# Nanobody substitutions against a carboxypeptidase-like regulatory domain-containing protein

The target was a carboxypeptidase-like regulatory domain-containing protein from Hymenobacter.

Target sequence: MSPSMSQMNTFLLLLALVLSLGTAHGQPTRILTGRLLDDRLEVVPRANIYARDTILIGTTDLEGYFKLDVPVTTTTLHFTAIGYEVTTLKLSRECVNLEVLLLLASTHDFMSVRRVNRQEFKRFKHLPQLYQQAYEKGLFKSRAPCASPFFTNWVPRPANR

Starting nanobody, numbered sequentially rather than by an antibody scheme: EVQLVESGGGLVQPGGSLRLSCAASDYNFNIYIAGWYRQAPGKGREFVAAIRFPGRTLYADSVKGRFTISRDNSKNTVYLQMNSLRAEDTAVYYCAAPPPGSTTYDYWGQGTQVTVSS

A model of the two together, with the target as the first chain:
């Protein structure tokens, strides 16, 4: 005896439900929160936050706060706003509260290319003092970032080979 | 393996224009910073221009106002528009990029020849 049309419809509905459940297993994500300040410890509202090079994943609010929902495989984030240098963070699995500083972009007028790199590196090396000051003012919750910022030269040296 | 491939070089008269392209493969091309270098015969490599995410640029003094670096994210490609070319711009032009978080340019293309001659 052949299955009835009702039994076939029930089977097709269960099969579709199983397929839907299988496709609902997306990549795990996690929530990252934090605050963005500049190098004068002022809030940076409406800054853009990127992952995976150019994917915009969030912005800062009027008080510099942000909340992100990112795949757990995300390894870097980029914070940018008009008038500022980019700040790039290397993420760790343990760090979920990101406290981020942007450095005001400087002009490079009248500077040699070599001096540009040196000036930018000095500003990067000053970040720990700024984090400490933001903490002392109650603007950040930690004395040092749990996600490491890193420096990229404007004018990279060629690899010696 | 990561590859950077330059194209668009050639022979051009003084005052002319060329547009160089650099396409990346096997690499989410580091759009944090990518750069152009050039090497004239008998000279070392010289910085020309760099672009960093999301579009901030820096130029060598010798090319400011004449050259423009740009990027097309949809094509994973960086460009160098060269206008008002001069004989001293004659060189092999190289595209370069660092690994994320590196302070050195470890990735280089094979170069494209630009010759400015009447």
């Amino acid at each position: 005896m052949s299955p009835s049309m009702s039994q076939m419809n029930t089977f097709l509905l269960l099969l579709a439900l199983v397929l839907s459940l299988g496709t609902a297993h997306g990549q795990p994500t996690r929530i990252l929160t934090g605050r963005l300040l500049d190098d004068r410890l002022e809030v940076v509202p409406r800054a853009n936050i990127y992952a995976r090079d150019t994917i915009l994943i969030g912005t800062t609010d009027l008080e510099g706060y942000f909340k992100l929902d990112v795949p757990v495989t995300t390894t870097t984030l980029h914070f940018t706003a008009i008038g500022y240098e980019v700040t790039t963070l290397k993420l760790s699995r343990e760090c979920v509260n990101l406290e981020v500083l942007l450095l005001l972009a400087s002009t490079h007028d009248f500077m040699s290319v070599r001096r540009v790199n040196r000036q930018e590196f000095k500003r990067f090396k000053h970040l720990p003092q700024l984090y400490q000051q933001a903490y002392e003012k109650g603007l950040f919750k930690s004395r040092a970032p749990c996600a490491s910022p890193f420096f990229t030269n404007w004018v990279p040296r060629p690899a010696n080979r | 393996e990561v590859q950077l491939v330059e194209s668009g070089g050639g022979l051009v008269q003084p005052g002319g224009s060329l547009r160089l392209s650099c396409a990346a493969s096997d690499y989410n091309f580091n759009i944090y910073i990518a750069g152009w270098y050039r090497q004239a015969p008998g000279k070392g490599r010289e910085f020309v221009a760099a672009i960093r995410f999301p579009g901030r640029t820096l130029y060598a003094d010798s090319v400011k106002g004449r050259f423009t670096i740009s990027r097309d994210n949809s094509k994973n490609t960086v460009y160098l528009q060269m206008n008002s070319l001069r004989a001293e711009d004659t060189a092999v032009y190289y595209c370069a990029a660092p690994p994320p978080g590196s302070t050195t340019y470890d990735y280089w293309g094979q170069g494209t020849q630009v010759t400015v001659s009447s």

All structures and binding outcomes here were predicted, and none was tested by experiment.

## I31Y

The CDR1 substitution I31Y was predicted to be neutral. Ile31 had rested against target Thr54, whereas tyrosine found no stable partner, and binder Tyr32 lost its hydrogen bond to target His78. Neither contact seemed essential, and the starting design remained the current lead.

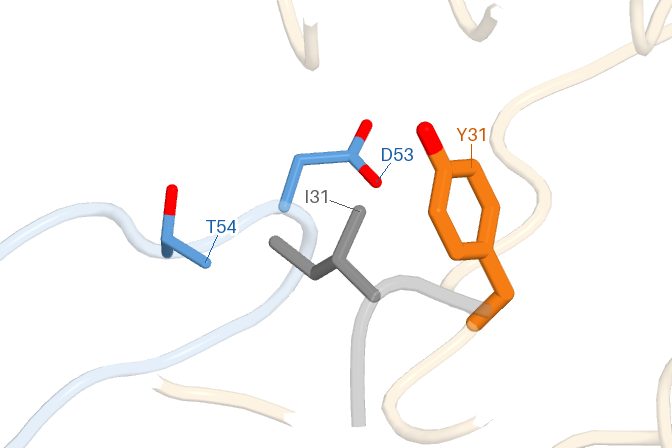
I31Y is shown with the old side chain gray, the new one orange, and target Asp53 and Thr54 blue. Dashes in these pictures mark polar contacts in a single prediction; the text follows the consensus of the predictions, so the two can differ.

## P98R and D106Y

Together, P98R and D106Y in CDR3 gave a predicted gain. Pro98 had only grazed target Thr152, but Arg98 hydrogen-bonded to the backbone of target Asn153 and Trp154 and lay against Pro156. Asp106 had brushed target Ala159, and Tyr106 made no lasting contact.

Elsewhere, binder Pro54 gained contact with target Gly83 and Tyr84, binder Tyr32 traded target His78 for Thr54, and binder Ile33 loosened from target Trp154. Arginine's reach and hydrogen-bond donors suit an exposed loop backbone, although neither substitution was tested alone. Both were carried forward.

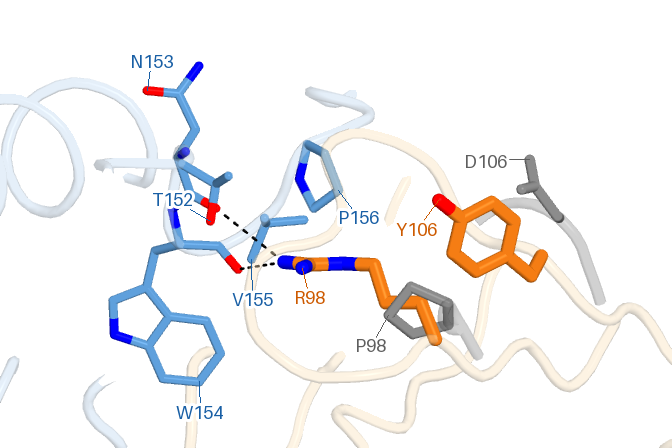
P98R and D106Y are shown with target Thr152 through Pro156, the old binder overlaid on the new pose.

## R52K and G101S

Predicted affinity held steady with R52K in CDR2 and G101S in CDR3. Lys52 kept arginine's salt bridges to target Glu85 and Glu120 and its contact with Trp154. Gly101 had hardly engaged the target, while Ser101 hydrogen-bonded to target Asp53. Binder Pro99 also reached that aspartate, and binder Arg98 bonded to target Thr152. These additions brought no evident benefit, and the variant was set aside.

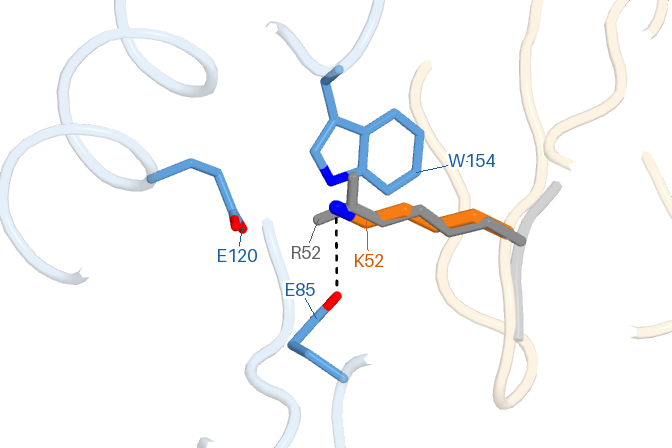
R52K is shown with target Glu85, Glu120 and Trp154.

## R52K and P100S

Pairing R52K with P100S produced a predicted loss. Lys52 retained target Glu85 and Trp154 but lacked the salt bridge to Glu120. In CDR3, Pro100 had sat against target His78 and Val86, and serine kept only Val86. Either missing contact could have contributed. The current lead stayed.

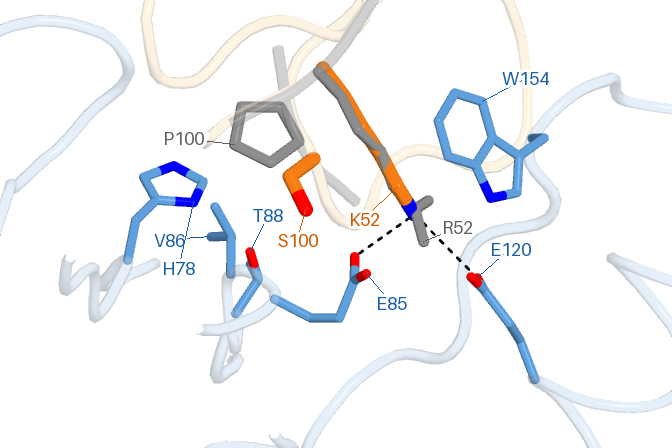
R52K and P100S appear with target His78, Glu85, Val86, Glu120 and Trp154.

## I33V and P100S

The combination of I33V and P100S was predicted to be deleterious and was dropped. In CDR1, Val33 skimmed target Trp154 much as isoleucine had. Ser100 again lost target His78, though binder Pro99 gained target Asp53. The repeated result cast suspicion on the serine without isolating it.

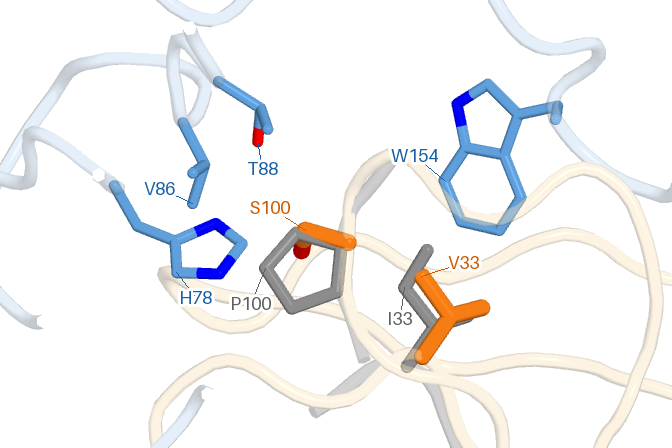
I33V and P100S appear with target His78, Val86, Thr88 and Trp154.

## I31A and G101P

A large predicted loss followed I31A with G101P. In the current lead, Ile31 nestled against target Tyr50, Thr54 and His78, all strand residues. Alanine gave up that packing and made only a backbone hydrogen bond to target Asp53. Pro101 pressed on target Phe150, which glycine had merely brushed, while binder Pro54 lost target Gly83, Tyr84 and Ala105. Lost hydrophobic bulk or a stiffer CDR3 may have unsettled the pose, and neither substitution was kept.

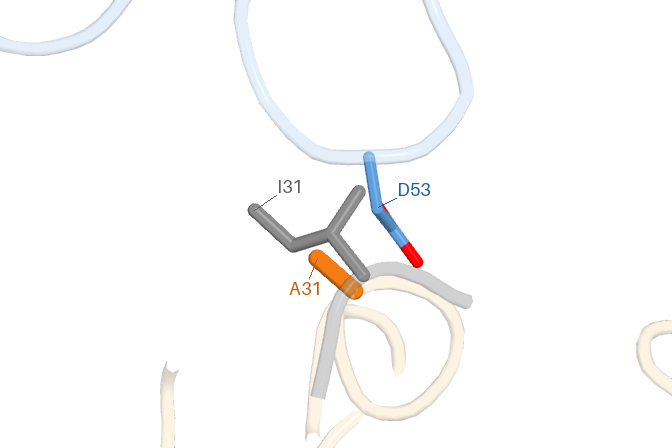
I31A is shown with target Asp53, the old binder overlaid on the new pose.

## R52K

On its own, R52K left predicted affinity essentially unchanged. Lysine reproduced the salt bridges to target Glu85 and Glu120 and the packing against Trp154, suggesting that either long, positive side chain served in this background. Arg52 was retained.

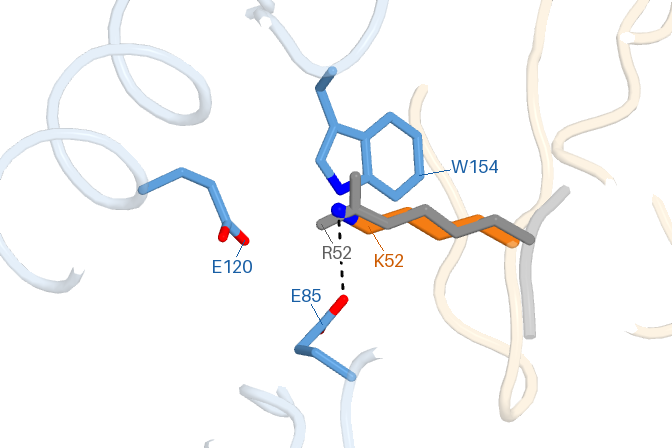
R52K is drawn beside target Glu85, Glu120 and Trp154.

## R52Q and G101H

Predicted affinity decreased with R52Q and G101H. Uncharged Gln52 still touched target Trp154 but lost the salt bridges to Glu85 and Glu120. His101 went well beyond glycine, hydrogen-bonding to target Asp53 and contacting His78, Thr88 and Phe150. The cost could have come from the missing charge or from accommodating histidine, and the current lead was unchanged.

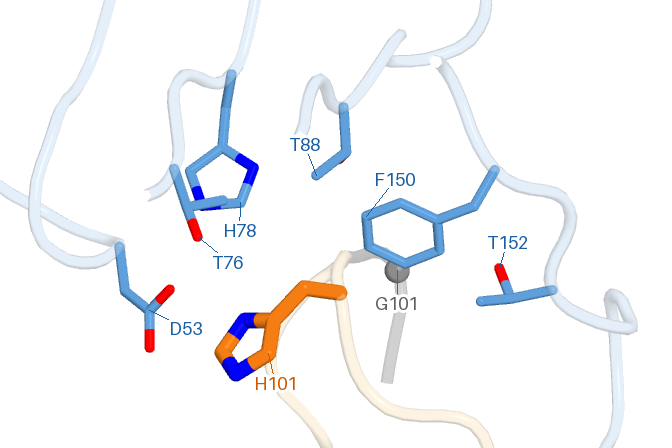
G101H is shown among target Asp53, His78, Thr88 and Phe150.

## G101S

The single substitution G101S was predicted to be beneficial. Where glycine had only skirted target Thr88, Phe150 and Thr152, serine hydrogen-bonded to target Asp53. Binder Pro99 settled against the same aspartate, and binder Arg98 gained a hydrogen bond to target Thr152. A small hydroxyl suits a carboxylate partner and may have steadied CDR3.

The gain came even though binder Ile31 lost target Thr54 and binder Arg52 lost its bridge to target Glu120. The contacts did not explain why the same serine had been neutral alongside R52K. This variant became the current lead.

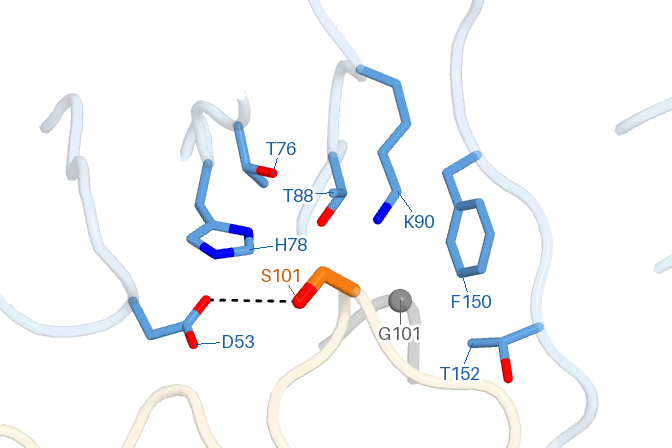
G101S is shown among target Asp53, His78, Thr88, Phe150 and Thr152.

## I33V and P100S with Ser101 in place

On the new background, I33V with P100S was predicted to be strongly deleterious. Position 33 stayed marginal, brushing target Trp154 instead of Thr152. Ser100 lost firm contact with both target His78 and Val86. Hydrogen bonds from binder Asn28, Arg98 and Ser101 to target Thr54, Thr152 and Asp53, respectively, also disappeared, so the disturbance seemed to spread. The pair was rejected.

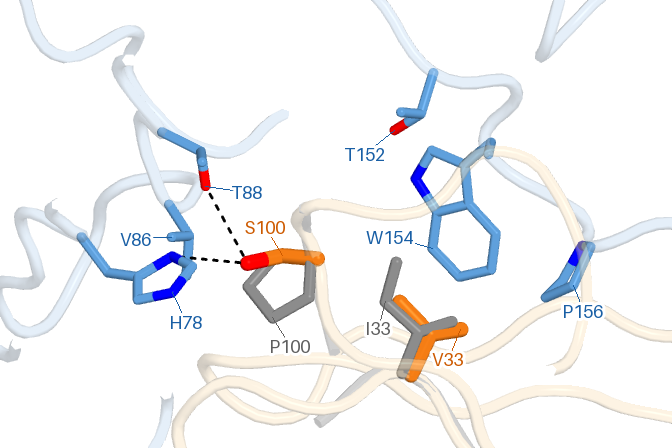
I33V and P100S are drawn with target His78, Val86, Thr152 and Trp154.

## P100S

P100S alone caused a large predicted loss and was discarded. Proline's packing against target His78 and Val86 gave way to glancing contacts, and binder Asn28 disengaged from target Thr54. The proline ring probably supplied both a fitted nonpolar surface and a backbone restraint that serine could not.

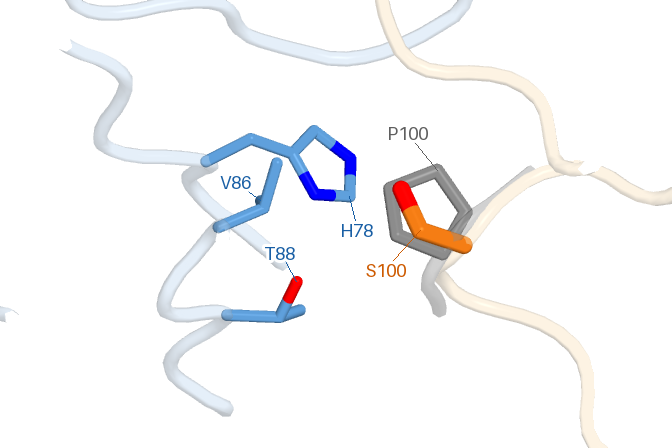
P100S is shown with target His78, Val86 and Thr88.

## I33V and R52K

Combining I33V with R52K lowered predicted affinity. Val33 exchanged a faint contact with target Thr152 for one with Trp154. In the current lead, Arg52 simply lay against target Trp154, and Lys52 added salt bridges to target Glu85 and Glu120. These apparently favorable contacts did not account for the result, and the variant was not kept.

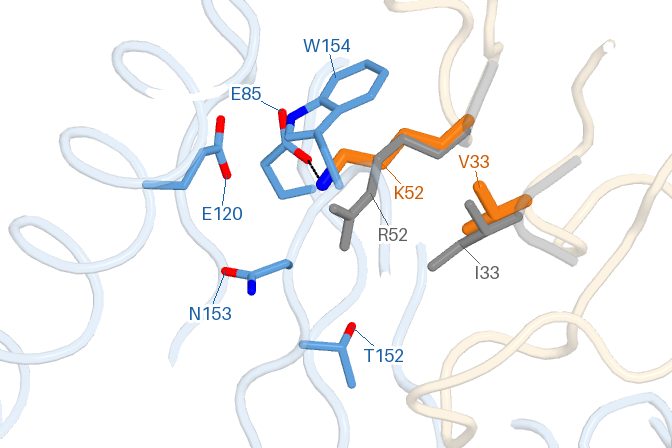
I33V and R52K appear with target Glu85, Glu120, Thr152 and Trp154.

## I33V

By itself, I33V gave a predicted loss. Isoleucine had only grazed target Thr152, valine had no consistent partner, and binder Arg52 regained its bridge to target Glu120. Direct contacts offered little explanation, though isoleucine's extra carbon may have supported the binder's own loops. Ile33 stayed.

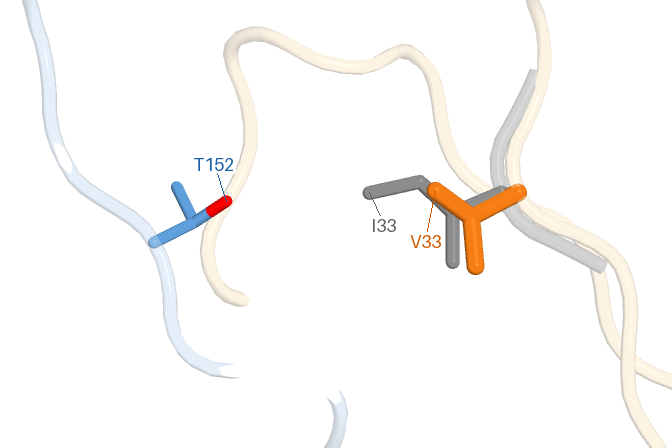
I33V is shown with target Thr152.

## P100I

Predicted affinity decreased sharply with P100I. Isoleucine preserved contact with target His78 and Val86 and added a backbone hydrogen bond to Thr152. However, binder Arg98 lost its bond to target Thr152, and binder Thr103 left target Phe150. Hydrophobic contact alone seemed insufficient, pointing to a role in loop shape for proline, which was retained.

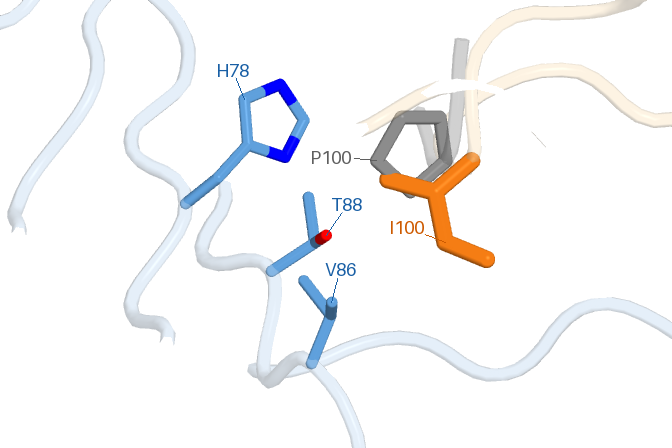
P100I is drawn beside target His78, Val86 and Thr88.

## P100T

P100T was predicted to be strongly deleterious and was not adopted. Threonine made a backbone hydrogen bond to target Thr152 but surrendered His78 and Val86. Binder Asn28 and Tyr32 lost contacts with target Thr54, and binder Arg56 lost its salt bridge to target Glu120. Polar and nonpolar replacements had fared alike, consistent with a need for proline's constrained backbone.

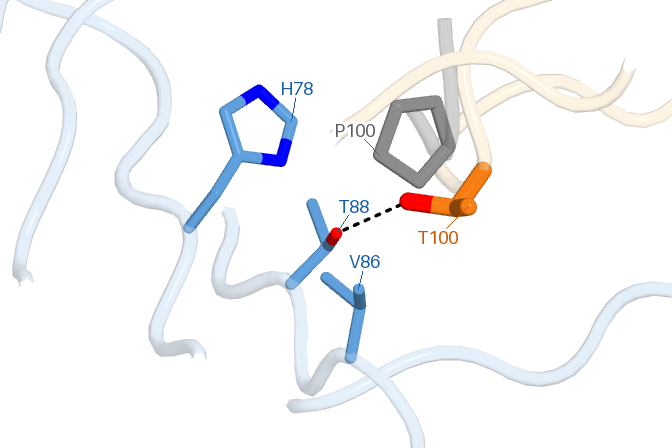
P100T appears with target His78, Val86 and Thr88.

## T103I

The CDR3 substitution T103I made no appreciable difference to predicted affinity. Both threonine and isoleucine leaned on target Phe150, suggesting that this contact did not depend on the hydroxyl. The current lead kept Thr103.

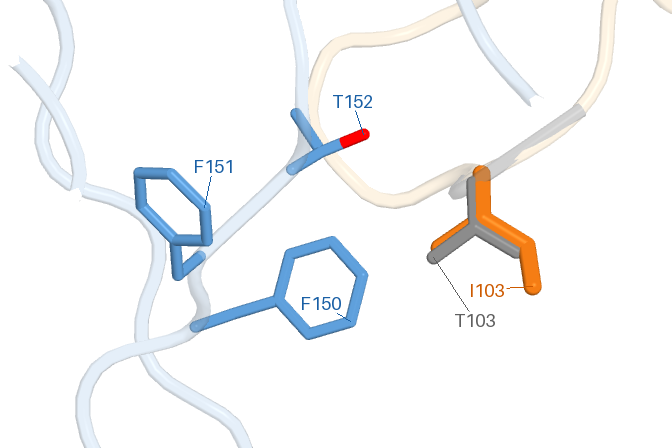
T103I is shown with target Phe150, Phe151 and Thr152.

## P54E

In CDR2, P54E brought a large predicted loss. Proline had fitted against target Gly83, Tyr84 and Ala105, whereas glutamate scarcely reached target Ile82 and Gly83. A flexible, charged side chain probably suited this largely nonpolar patch poorly. New contacts from binder framework Tyr37 to target Pro156 and Pro158 did not compensate, and Pro54 stayed.

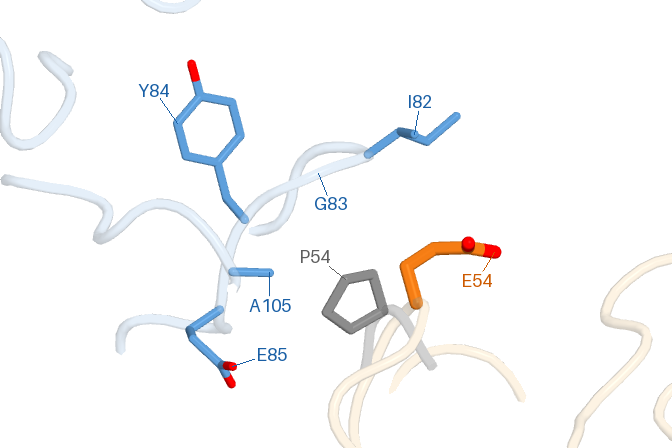
P54E is shown among target Ile82, Gly83, Tyr84, Glu85 and Ala105.

## R52K and Y105F

R52K together with Y105F was predicted to be deleterious. Lys52 kept target Trp154 and added a salt bridge to Glu85. In CDR3, Phe105 retained tyrosine's contact with target Pro156 and added Val155. Meanwhile, binder Arg98 lost target Pro156 and binder Thr103 lost target Phe150. Altered CDR3 packing may have been responsible, but neither substitution was isolated on this background, and neither was kept.

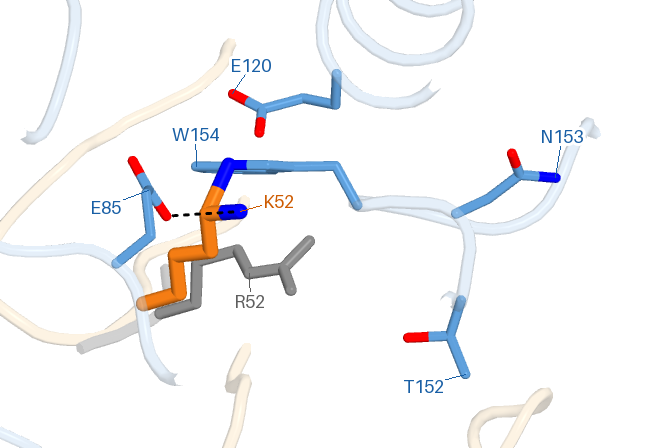
R52K is drawn with target Glu85, Glu120, Thr152, Asn153 and Trp154.

## The final design: P98R, G101S and D106Y

The best design overall carried P98R, G101S and D106Y. It showed a large predicted gain over the start, with an interface modelled at moderate confidence.

Final sequence: EVQLVESGGGLVQPGGSLRLSCAASDYNFNIYIAGWYRQAPGKGREFVAAIRFPGRTLYADSVKGRFTISRDNSKNTVYLQMNSLRAEDTAVYYCAARPPSSTTYYYWGQGTQVTVSS

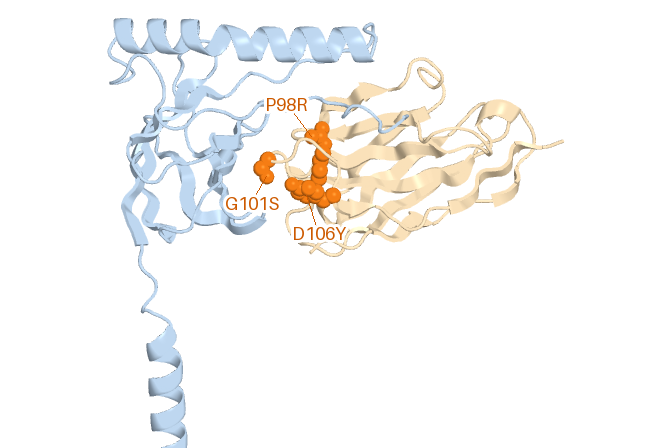
The final complex is shown with the target pale blue, the binder pale orange, and the side chains from P98R, G101S and D106Y as orange spheres.

## What the predictions favored

In CDR3, the predictions favored proline at 100 against target His78 and Val86, and a small hydrogen-bond donor, serine, at 101 facing target Asp53. Binder Arg98 engaged the target loop from Thr152 to Pro156, although its benefit was never separated from that of Tyr106. Position 103 accepted threonine or isoleucine against target Phe150.

In CDR2, they favored compact, nonpolar Pro54 against target Gly83, Tyr84 and Ala105. Binder Ala50, Arg52, Arg56 and Leu58 gathered around target Trp154, and Arg56, never varied, supplied the positive charge for target Glu85 and Glu120. Arginine was the safer choice at 52, since lysine was neutral alone but never part of a gain. In CDR1, Ile31 covered target Tyr50, Asp53 and His78, and isoleucine was preferred to valine at 33 despite minimal contact.

The predictions argued most clearly against replacing binder Pro100, placing glutamate at 54, or combining I31A with G101P. Added salt bridges and hydrogen bonds did not reliably increase predicted affinity, and preserving the shape and packing of the binder's loops appeared to matter more.